# Substitutions in a nanobody against an MC1 family protein

The target was a non-histone chromosomal MC1 family protein.

Target sequence: MVREDGKRNFALREEDGSEPSEFSGNMPRQAALKAARTLEPAPSEEEAERTTIRLREKGTEKVHEYEGWAWNDDAPEVDEADDEFWLNDLESITKANVSKQGIEYLDEE

Starting nanobody, numbered sequentially rather than by an antibody scheme: QLQLVESGGGLVQAGGSMRLSCAASRNIISYVIGWHRQAPGKQRELVAKIEGTRTDYADSVKGRFTISRDNTKNTVYLQMNSLKVEDTAVYYCAALDLDTFTSYWGQGTQVTVSS

In silico complex, binder last:
């Protein structure tokens, strides 16, 4: 289902078929990045282990498959967080990347 | 638009405990969440943050404050123990979206620690 703001909703699909979390994005990759940021981050990108991320586009049987990985990295300095953007006060943030693996369609039961 | 509403503040005696809550209007699992405070005449400071399963604290509160999250209720908590008069401040909940670098802030809740 496309949200009113044009973003699409994806359910994070576990191996047992449960869908405990939802992520949104203009594209499936954006939702996958959000899901990857919830992984336990490694100390660096090189050390990060790839984890399978399966996102079912809500309202469909289409499952987007990604590998995702997350790591700690320095928080970027921003010109101003005029007080509303406290990123400059963080030592590190979680960064993530994903690699598209394909699309599967769920079996009909 | 993400909305955040703090609650749980009030008056407490030094040495006491208090728990603040931050209720979010939608799923916050992918945000960095921070508790900030601002005492009169002081700059706002980050006192605790939670990102995924990781937590971090300012030195001034380490060991006394604990941030936690209940994703089923879209709520973040700040448990404050062994409170000191120096902890008196308005406490704000903030969420940072790392895709857009946009921050969302609550209205704040007053914590007053009396001796």
């Amino acid at each position: 289902m496309v949200r009113e703001d044009g973003k699409r909703n994806f359910a994070l699909r576990e191996e047992d078929g449960s869908e405990p979390s939802e992520f949104s994005g203009n594209m499936p990759r954006q939702a996958a990045l959000k899901a990857a940021r919830t992984l336990e981050p490694a100390p660096s990108e090189e050390e990060a282990e790839r984890t399978t991320i399966r996102l079912r586009e809500k309202g469909t049987e289409k499952v987007h498959e990604y590998e995702g990985w997350a790591w700690n990295d320095d928080a970027p300095e921003v010109d101003e967080a005029d007080d509303e953007f406290w990123l400059n006060d963080l030592e590190s943030i979680t960064k993530a990347n994903v690699s598209k693996q394909g699309i599967e369609y769920l079996d009909e039961e | 638009q993400l909305q955040l509403v703090e609650s749980g503040g009030g008056l407490v005696q030094a040495g006491g405990s208090m728990r603040l809550s931050c209720a979010a209007s939608r799923n916050i699992i992918s945000y960095v969440i921070g508790w900030h405070r601002q005492a009169p005449g002081k700059q706002r400071e980050l006192v605790a943050k939670i990102e995924g399963t990781r937590t971090d604290y300012a030195d001034s509160v380490k060991g006394r404050f604990t941030i936690s999250r209940d994703n089923t209720k879209n709520t973040v908590y700040l448990q404050m123990n062994s409170l000191k008069v120096e902890d008196t401040a308005v406490y704000y909940c903030a969420a940072l979206d790392l895709d857009t670098f946009t921050s969302y802030w609550g209205q704040g809740t007053q914590v007053t620690v009396s001796s």

All structures and effects on binding described here came from computation, not from experiment.

## 1. N27V, E51F and R54Q

Combining N27V in CDR1 with E51F and R54Q in CDR2 was expected to reduce affinity. In the starting design, binder E51 hydrogen-bonded to target T94, binder R54 to target N72, S92 and T94, and binder N27 only grazed target E22. The candidate could not be placed reliably, so its contacts were unknown. Disruption of the polar CDR2 network was a plausible cause, since a phenylalanine side chain cannot make glutamate's hydrogen bonds. The starting design remained the current lead.

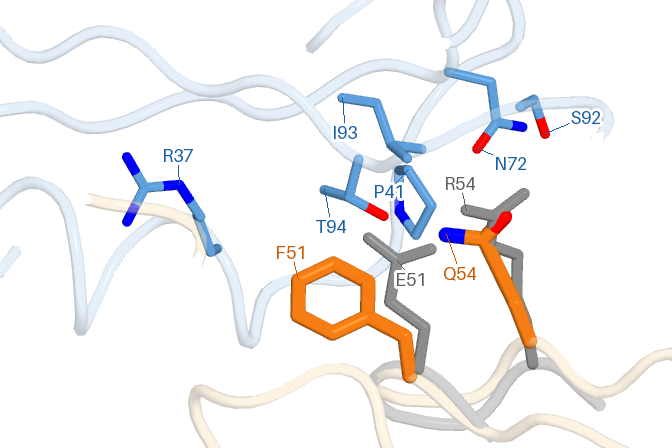
R54Q and E51F laid onto the earlier pose near target R37, N72, S92 and T94, with old side chains gray, new ones orange and target residues blue. Dashes in these pictures mark polar contacts in a single prediction; the text follows the consensus of the predictions, so the two can differ.

## 2. V32I, K49F and A95V

The modelled interface improved greatly with V32I in CDR1, K49F in CDR2 and A95V in CDR3. Binder V32 had rested against target W86, and the longer isoleucine also reached target L90. Binder F49 met that same leucine, offering an aromatic ring where there had been a charged lysine, while position 95 stayed marginal. Elsewhere, binder R44 gained a salt bridge to target E84, and binder F101 lost target P76 and L87.

Better nonpolar coverage of target W86 and L90 probably helped, although no substitution could be credited alone. All three were carried forward.

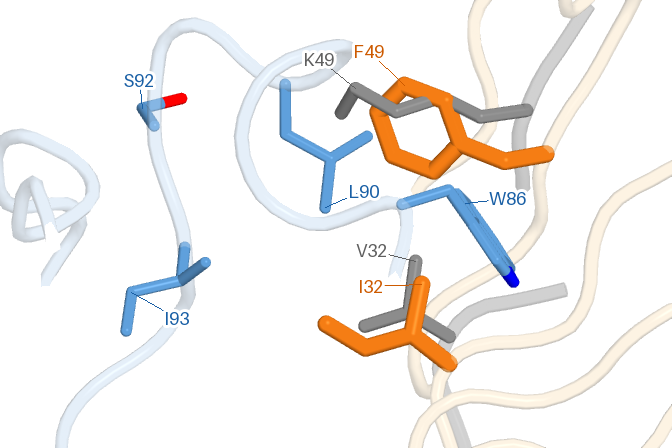
V32I and K49F beside target W86, L90, S92 and I93.

## 3. A94L

By the model, A94L at the base of CDR3 made the nanobody far less likely to bind. The alanine's methyl group had sat against target W86, and with leucine no dependable pose emerged. The larger side chain may have occupied space that the tryptophan needed. Alanine was kept.

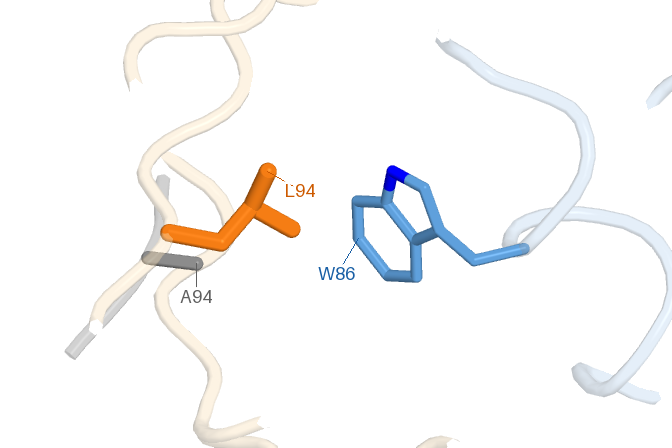
A94L next to target W86.

## 4. S30G, I32T and D99S

S30G and I32T in CDR1, together with D99S in CDR3, were expected to reduce affinity sharply. In the current lead, binder S30 touched target K34, binder I32 covered target W86 and L90, and binder D99 formed a salt bridge with target R37. The new arrangement was too uncertain to read. A polar threonine in the hydrophobic patch, a looser loop or the missing charge could each have contributed, and the set was dropped.

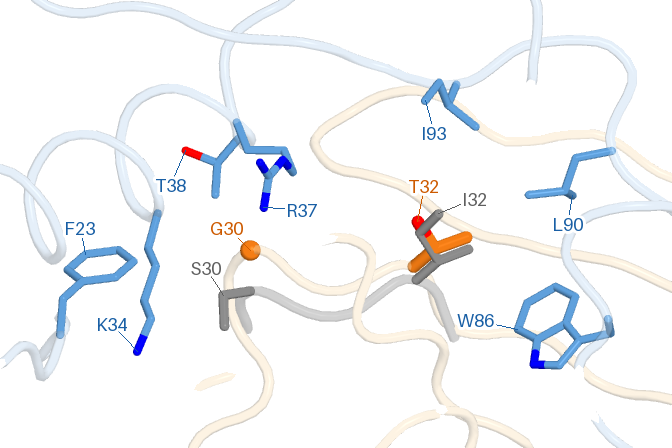
I32T and S30G, with target residues including K34, W86 and L90.

## 5. I29S, G34F and D97I

With I29S and G34F in CDR1 and D97I in CDR3, the modelled interface deteriorated badly. Binder I29 had leaned on target F23, while binder G34 and D97 had only brushed target W86 and F85, respectively. No convincing complex was predicted. Serine may have given up useful nonpolar contact, or phenylalanine may have crowded the tryptophan. The current lead stood.

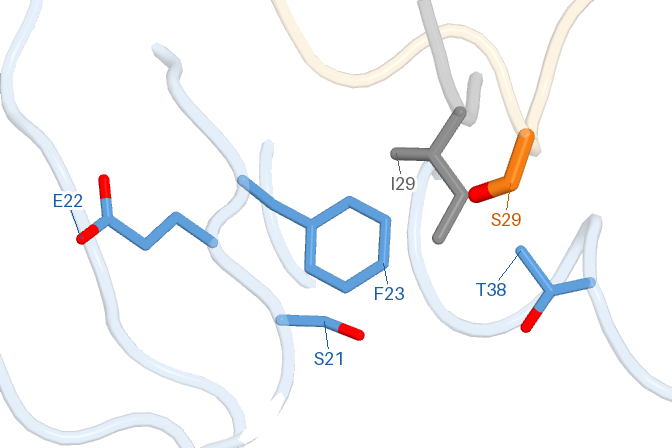
I29S near target S21, E22, F23 and T38.

## 6. I29Y, G52S and R54Y

The candidate carrying I29Y in CDR1 and G52S and R54Y in CDR2 was much less likely to bind, by the model. It replaced the isoleucine against target F23, a glycine close to target T38 and the arginine that hydrogen-bonded to target S92. Bulky rings might have fitted these sites poorly, but without a trustworthy pose the cause stayed open. None of the substitutions was retained.

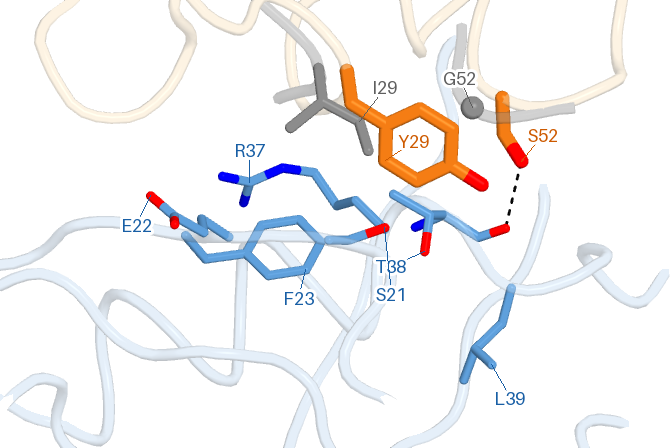
I29Y and G52S, with target residues including F23, R37 and T38.

## 7. I29T, T102F and S103M

A large reduction in affinity was expected from I29T in CDR1 plus T102F and S103M in CDR3. Beforehand, binder I29 contacted target F23, and binder T102 lay at the fringe of target F85. Binder S103 touched that ring too and hydrogen-bonded to the backbone of target E84, which a methionine side chain would be unlikely to reproduce. The candidate's placement was unresolved, blame could not be divided, and it was set aside.

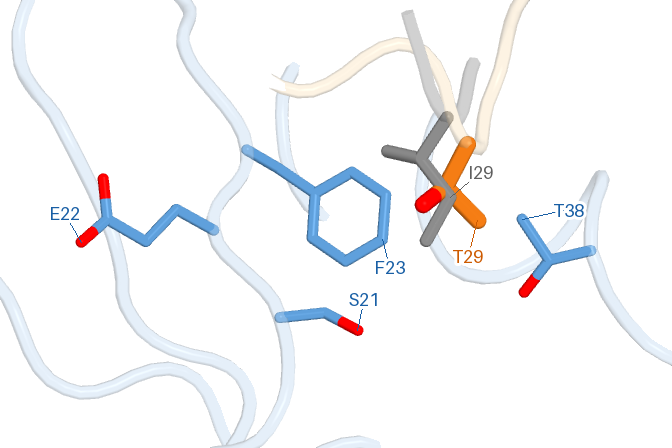
I29T near target S21, E22, F23 and T38.

## 8. G52N

On its own, G52N in CDR2 was expected to reduce affinity. Glycine had scarcely reached target T38, whereas asparagine rested against it and hydrogen-bonded to target T94 and the backbone of target R37 and L39. However, binder R44 lost its links to target D83 and E84, and binder L96 lost target F85. Gains here and in CDR3 apparently did not repay those losses, a reminder to inspect the whole interface before trusting new hydrogen bonds. Glycine stayed.

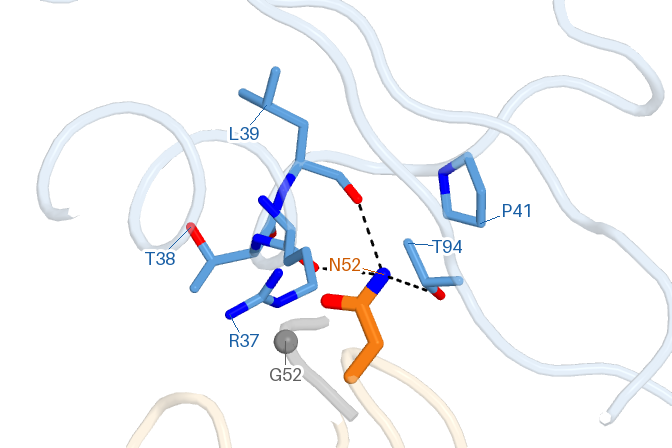
G52N among target R37, T38, L39, P41 and T94.

## 9. I33F

The model rated the CDR1 substitution I33F as less likely to bind. Both side chains made only glancing contact with target W86, and the other change was a new hydrogen bond from binder R54 to target N72. The contacts did not explain the result, and the current lead was unchanged.

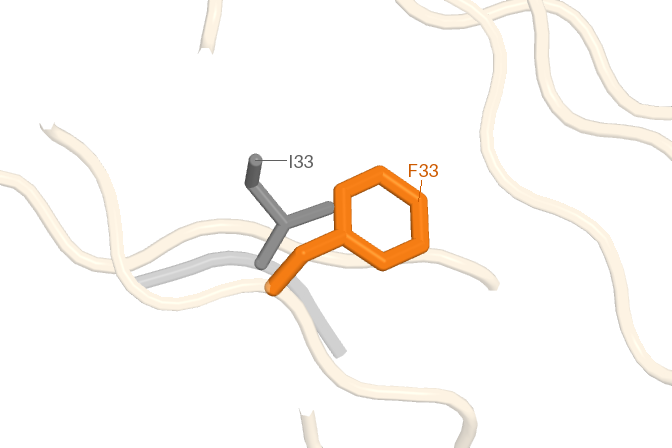
I33F, with no target residue close enough to be drawn.

## 10. A94G

The modelled interface deteriorated with A94G in CDR3. Removing the methyl group left almost no contact with target W86. Taken with A94L, this suggested a tight space that alanine filled, glycine left partly empty and leucine overfilled. Binder A94 was again retained.

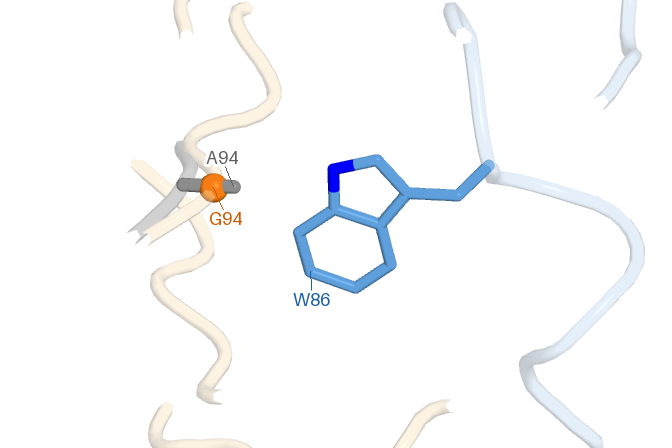
A94G next to target W86.

## 11. E51D

Shortening a CDR2 side chain through E51D was expected to enhance affinity. Aspartate kept the contacts with target I93 and T94, including the hydrogen bond to the latter's backbone, and traded the bond to that threonine's side chain for a salt bridge with target R37. The backbone of binder S30 also engaged that arginine, while binder D99 switched from it to target K34. The shorter acid seemed to position its charge better against this basic helix, and the candidate became the current lead.

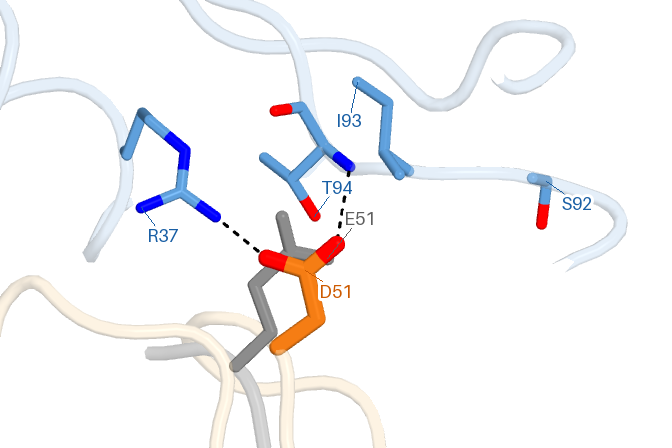
E51D with target R37, S92, I93 and T94.

## 12. L98W

L98W in CDR3 left the nanobody less likely to bind, by the model. Leucine had skimmed target F85, L87 and I93, whereas tryptophan made fuller contact with target P76, L87 and I93. The added packing offered no explanation for the decline, and leucine was kept.

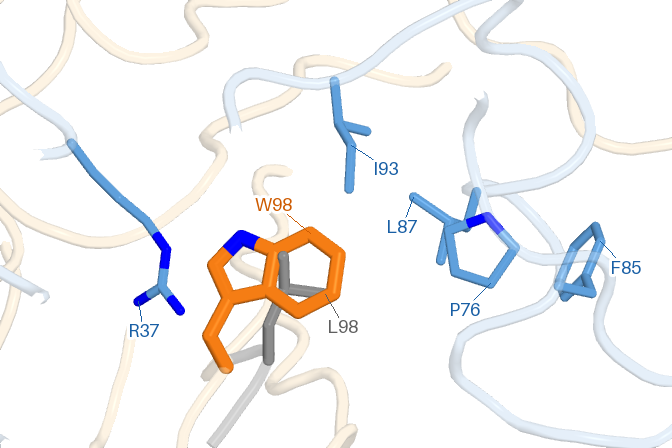
L98W amid target R37, P76, F85, L87 and I93.

## 13. D51Q, L98I and T100D

Predicted affinity was essentially unchanged by D51Q in CDR2 with L98I and T100D in CDR3. Neutral glutamine lost the salt bridge to target R37 but still bonded to the backbone of target T94. Binder I98 settled against that arginine, and position 100, previously without a stable partner, paired with target K7. Binder D99 meanwhile lost its bridge to target K34. Gains and losses may have cancelled, and the current lead held.

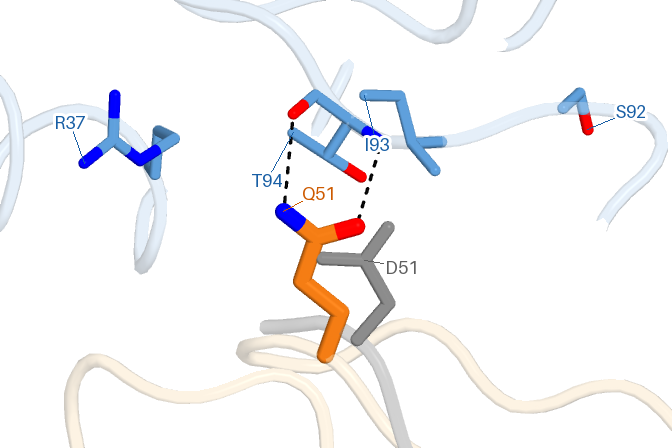
D51Q with target R37, S92, I93 and T94.

## 14. L98V

Affinity was expected to fall with L98V in CDR3. Valine lay against target R37, in place of leucine's light contacts with target F85, L87 and I93. Despite some gains elsewhere, binder R44, L46 and A94 lost their interactions with target E84, D89 and W86, respectively. A weaker hold around the tryptophan may have been responsible, and the substitution was discarded.

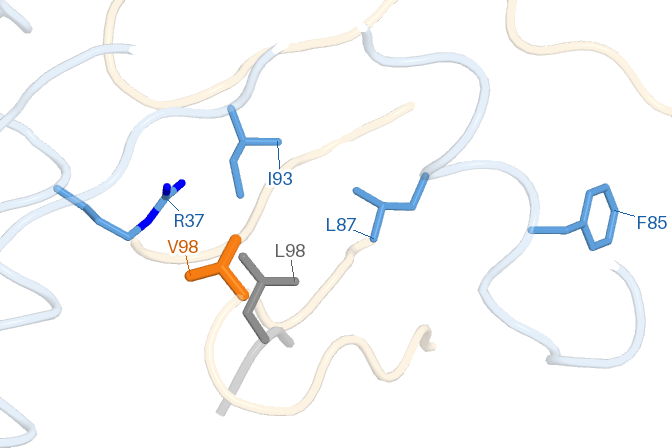
L98V near target R37, F85, L87 and I93.

## 15. I29G

After I29G in CDR1, the modelled interface deteriorated severely. Isoleucine had nestled against target F23 and T38, whereas glycine retained only a trace of the threonine contact. This single substitution suggested that the nonpolar side chain mattered, although added loop flexibility could also have hurt. It agreed with the earlier serine, tyrosine and threonine candidates, without proving why those had suffered. Binder I29 stayed.

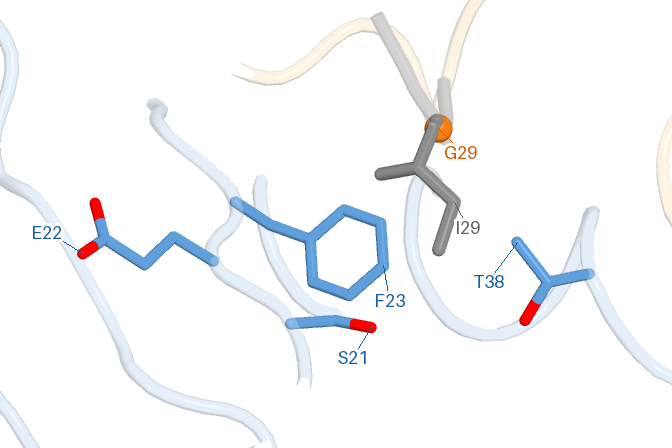
I29G near target S21, E22, F23 and T38.

## 16. L96R

The CDR3 substitution L96R was expected to reduce affinity greatly. Leucine had spanned target F85, W86 and L87, but arginine held on to L87 alone. Binder I32 also lost target L90, and the salt bridge from binder R44 to target E84 disappeared. A long, charged side chain was probably a poor match for this hydrophobic cluster, and it was not carried forward.

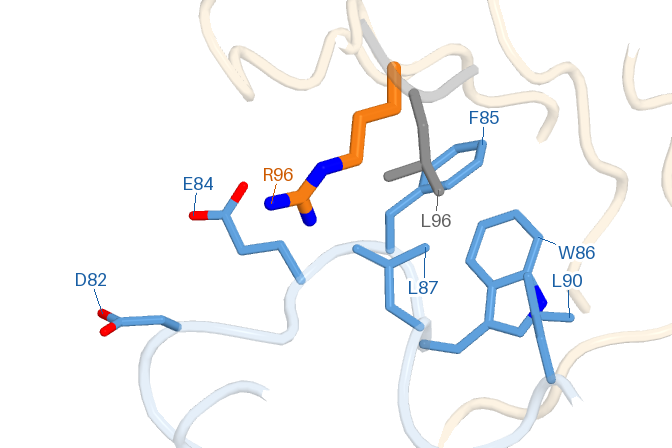
L96R, with target residues including F85, W86, L87 and L90.

## 17. D99W

With D99W in CDR3, the nanobody was more likely to bind, by the model. Aspartate had formed a salt bridge with target K34, whereas tryptophan lay along the target helix across Q30, L33, K34 and R37. Lysine and arginine have nonpolar stems that can support a ring, and this broad contact seemingly outweighed the loss of both that bridge and the one from binder R44 to target E84. This candidate took over as the current lead.

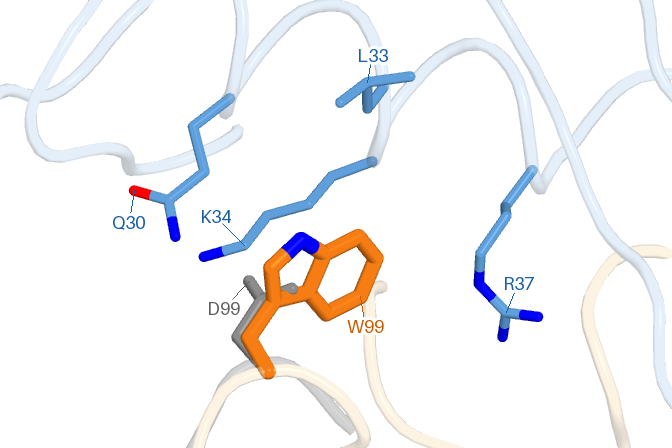
D99W beside target Q30, L33, K34 and R37.

## 18. F101Y

F101Y in CDR3 left expected affinity about the same. Either ring rested against target V78 and F85, and the added hydroxyl found no new partner. Phenylalanine was retained.

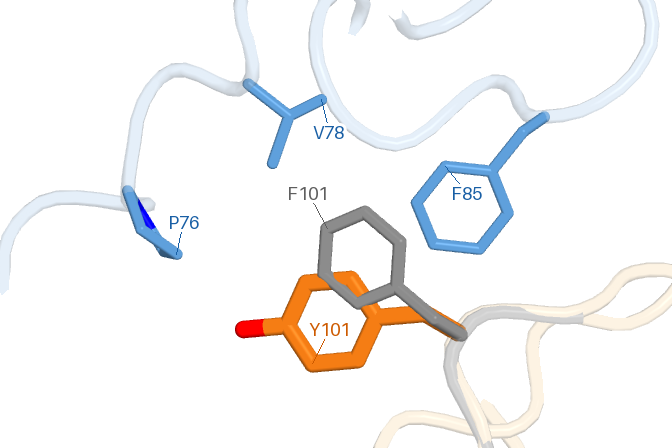
F101Y near target P76, V78 and F85.

## The final design and what the target wants

The best design overall was candidate 17, which carried V32I, K49F, E51D, A95V and D99W. Its interface was confidently predicted, and the model rated it far more likely to bind than the starting nanobody.

Final sequence: QLQLVESGGGLVQAGGSMRLSCAASRNIISYIIGWHRQAPGKQRELVAFIDGTRTDYADSVKGRFTISRDNTKNTVYLQMNSLKVEDTAVYYCAVLDLWTFTSYWGQGTQVTVSS

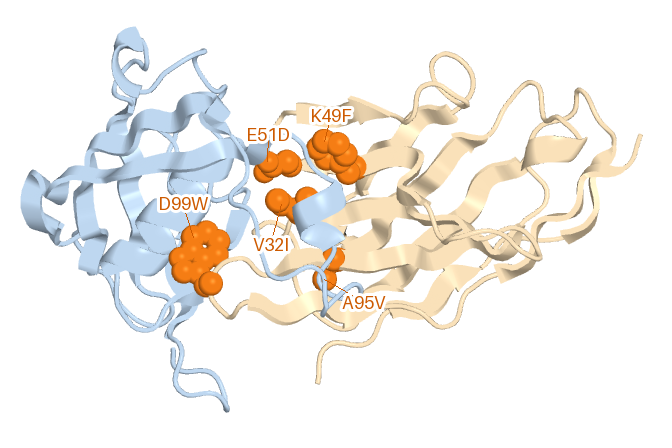
The whole final complex, with the target pale blue, the binder pale orange and side chains that differ from the start as orange spheres.

The predictions favored a close-fitting nonpolar surface around target F85, W86, L87 and L90. Single substitutions supported leucine at binder position 96 and alanine at 94, while binder I32 and F49 were supported only as a group with V95. The binder's framework residues H36, L46 and W105 also contacted the target tryptophan but were never varied.

Along the target helix, the model preferred binder I29 against target F23 and near T38, a broad ring at binder position 99, and a short acid at binder position 51 linking target R37 to the backbone of target T94. Binder position 101 accepted phenylalanine or tyrosine.

In the binder, the predictions argued against arginine at 96, enlarging or shrinking 94, removing the side chain at 29, and tryptophan or valine at 98. They also preferred the original I33 and G52 to the replacements tried. Extra contacts alone were a poor guide, since both G52N and L98W added them locally and still lowered predicted affinity.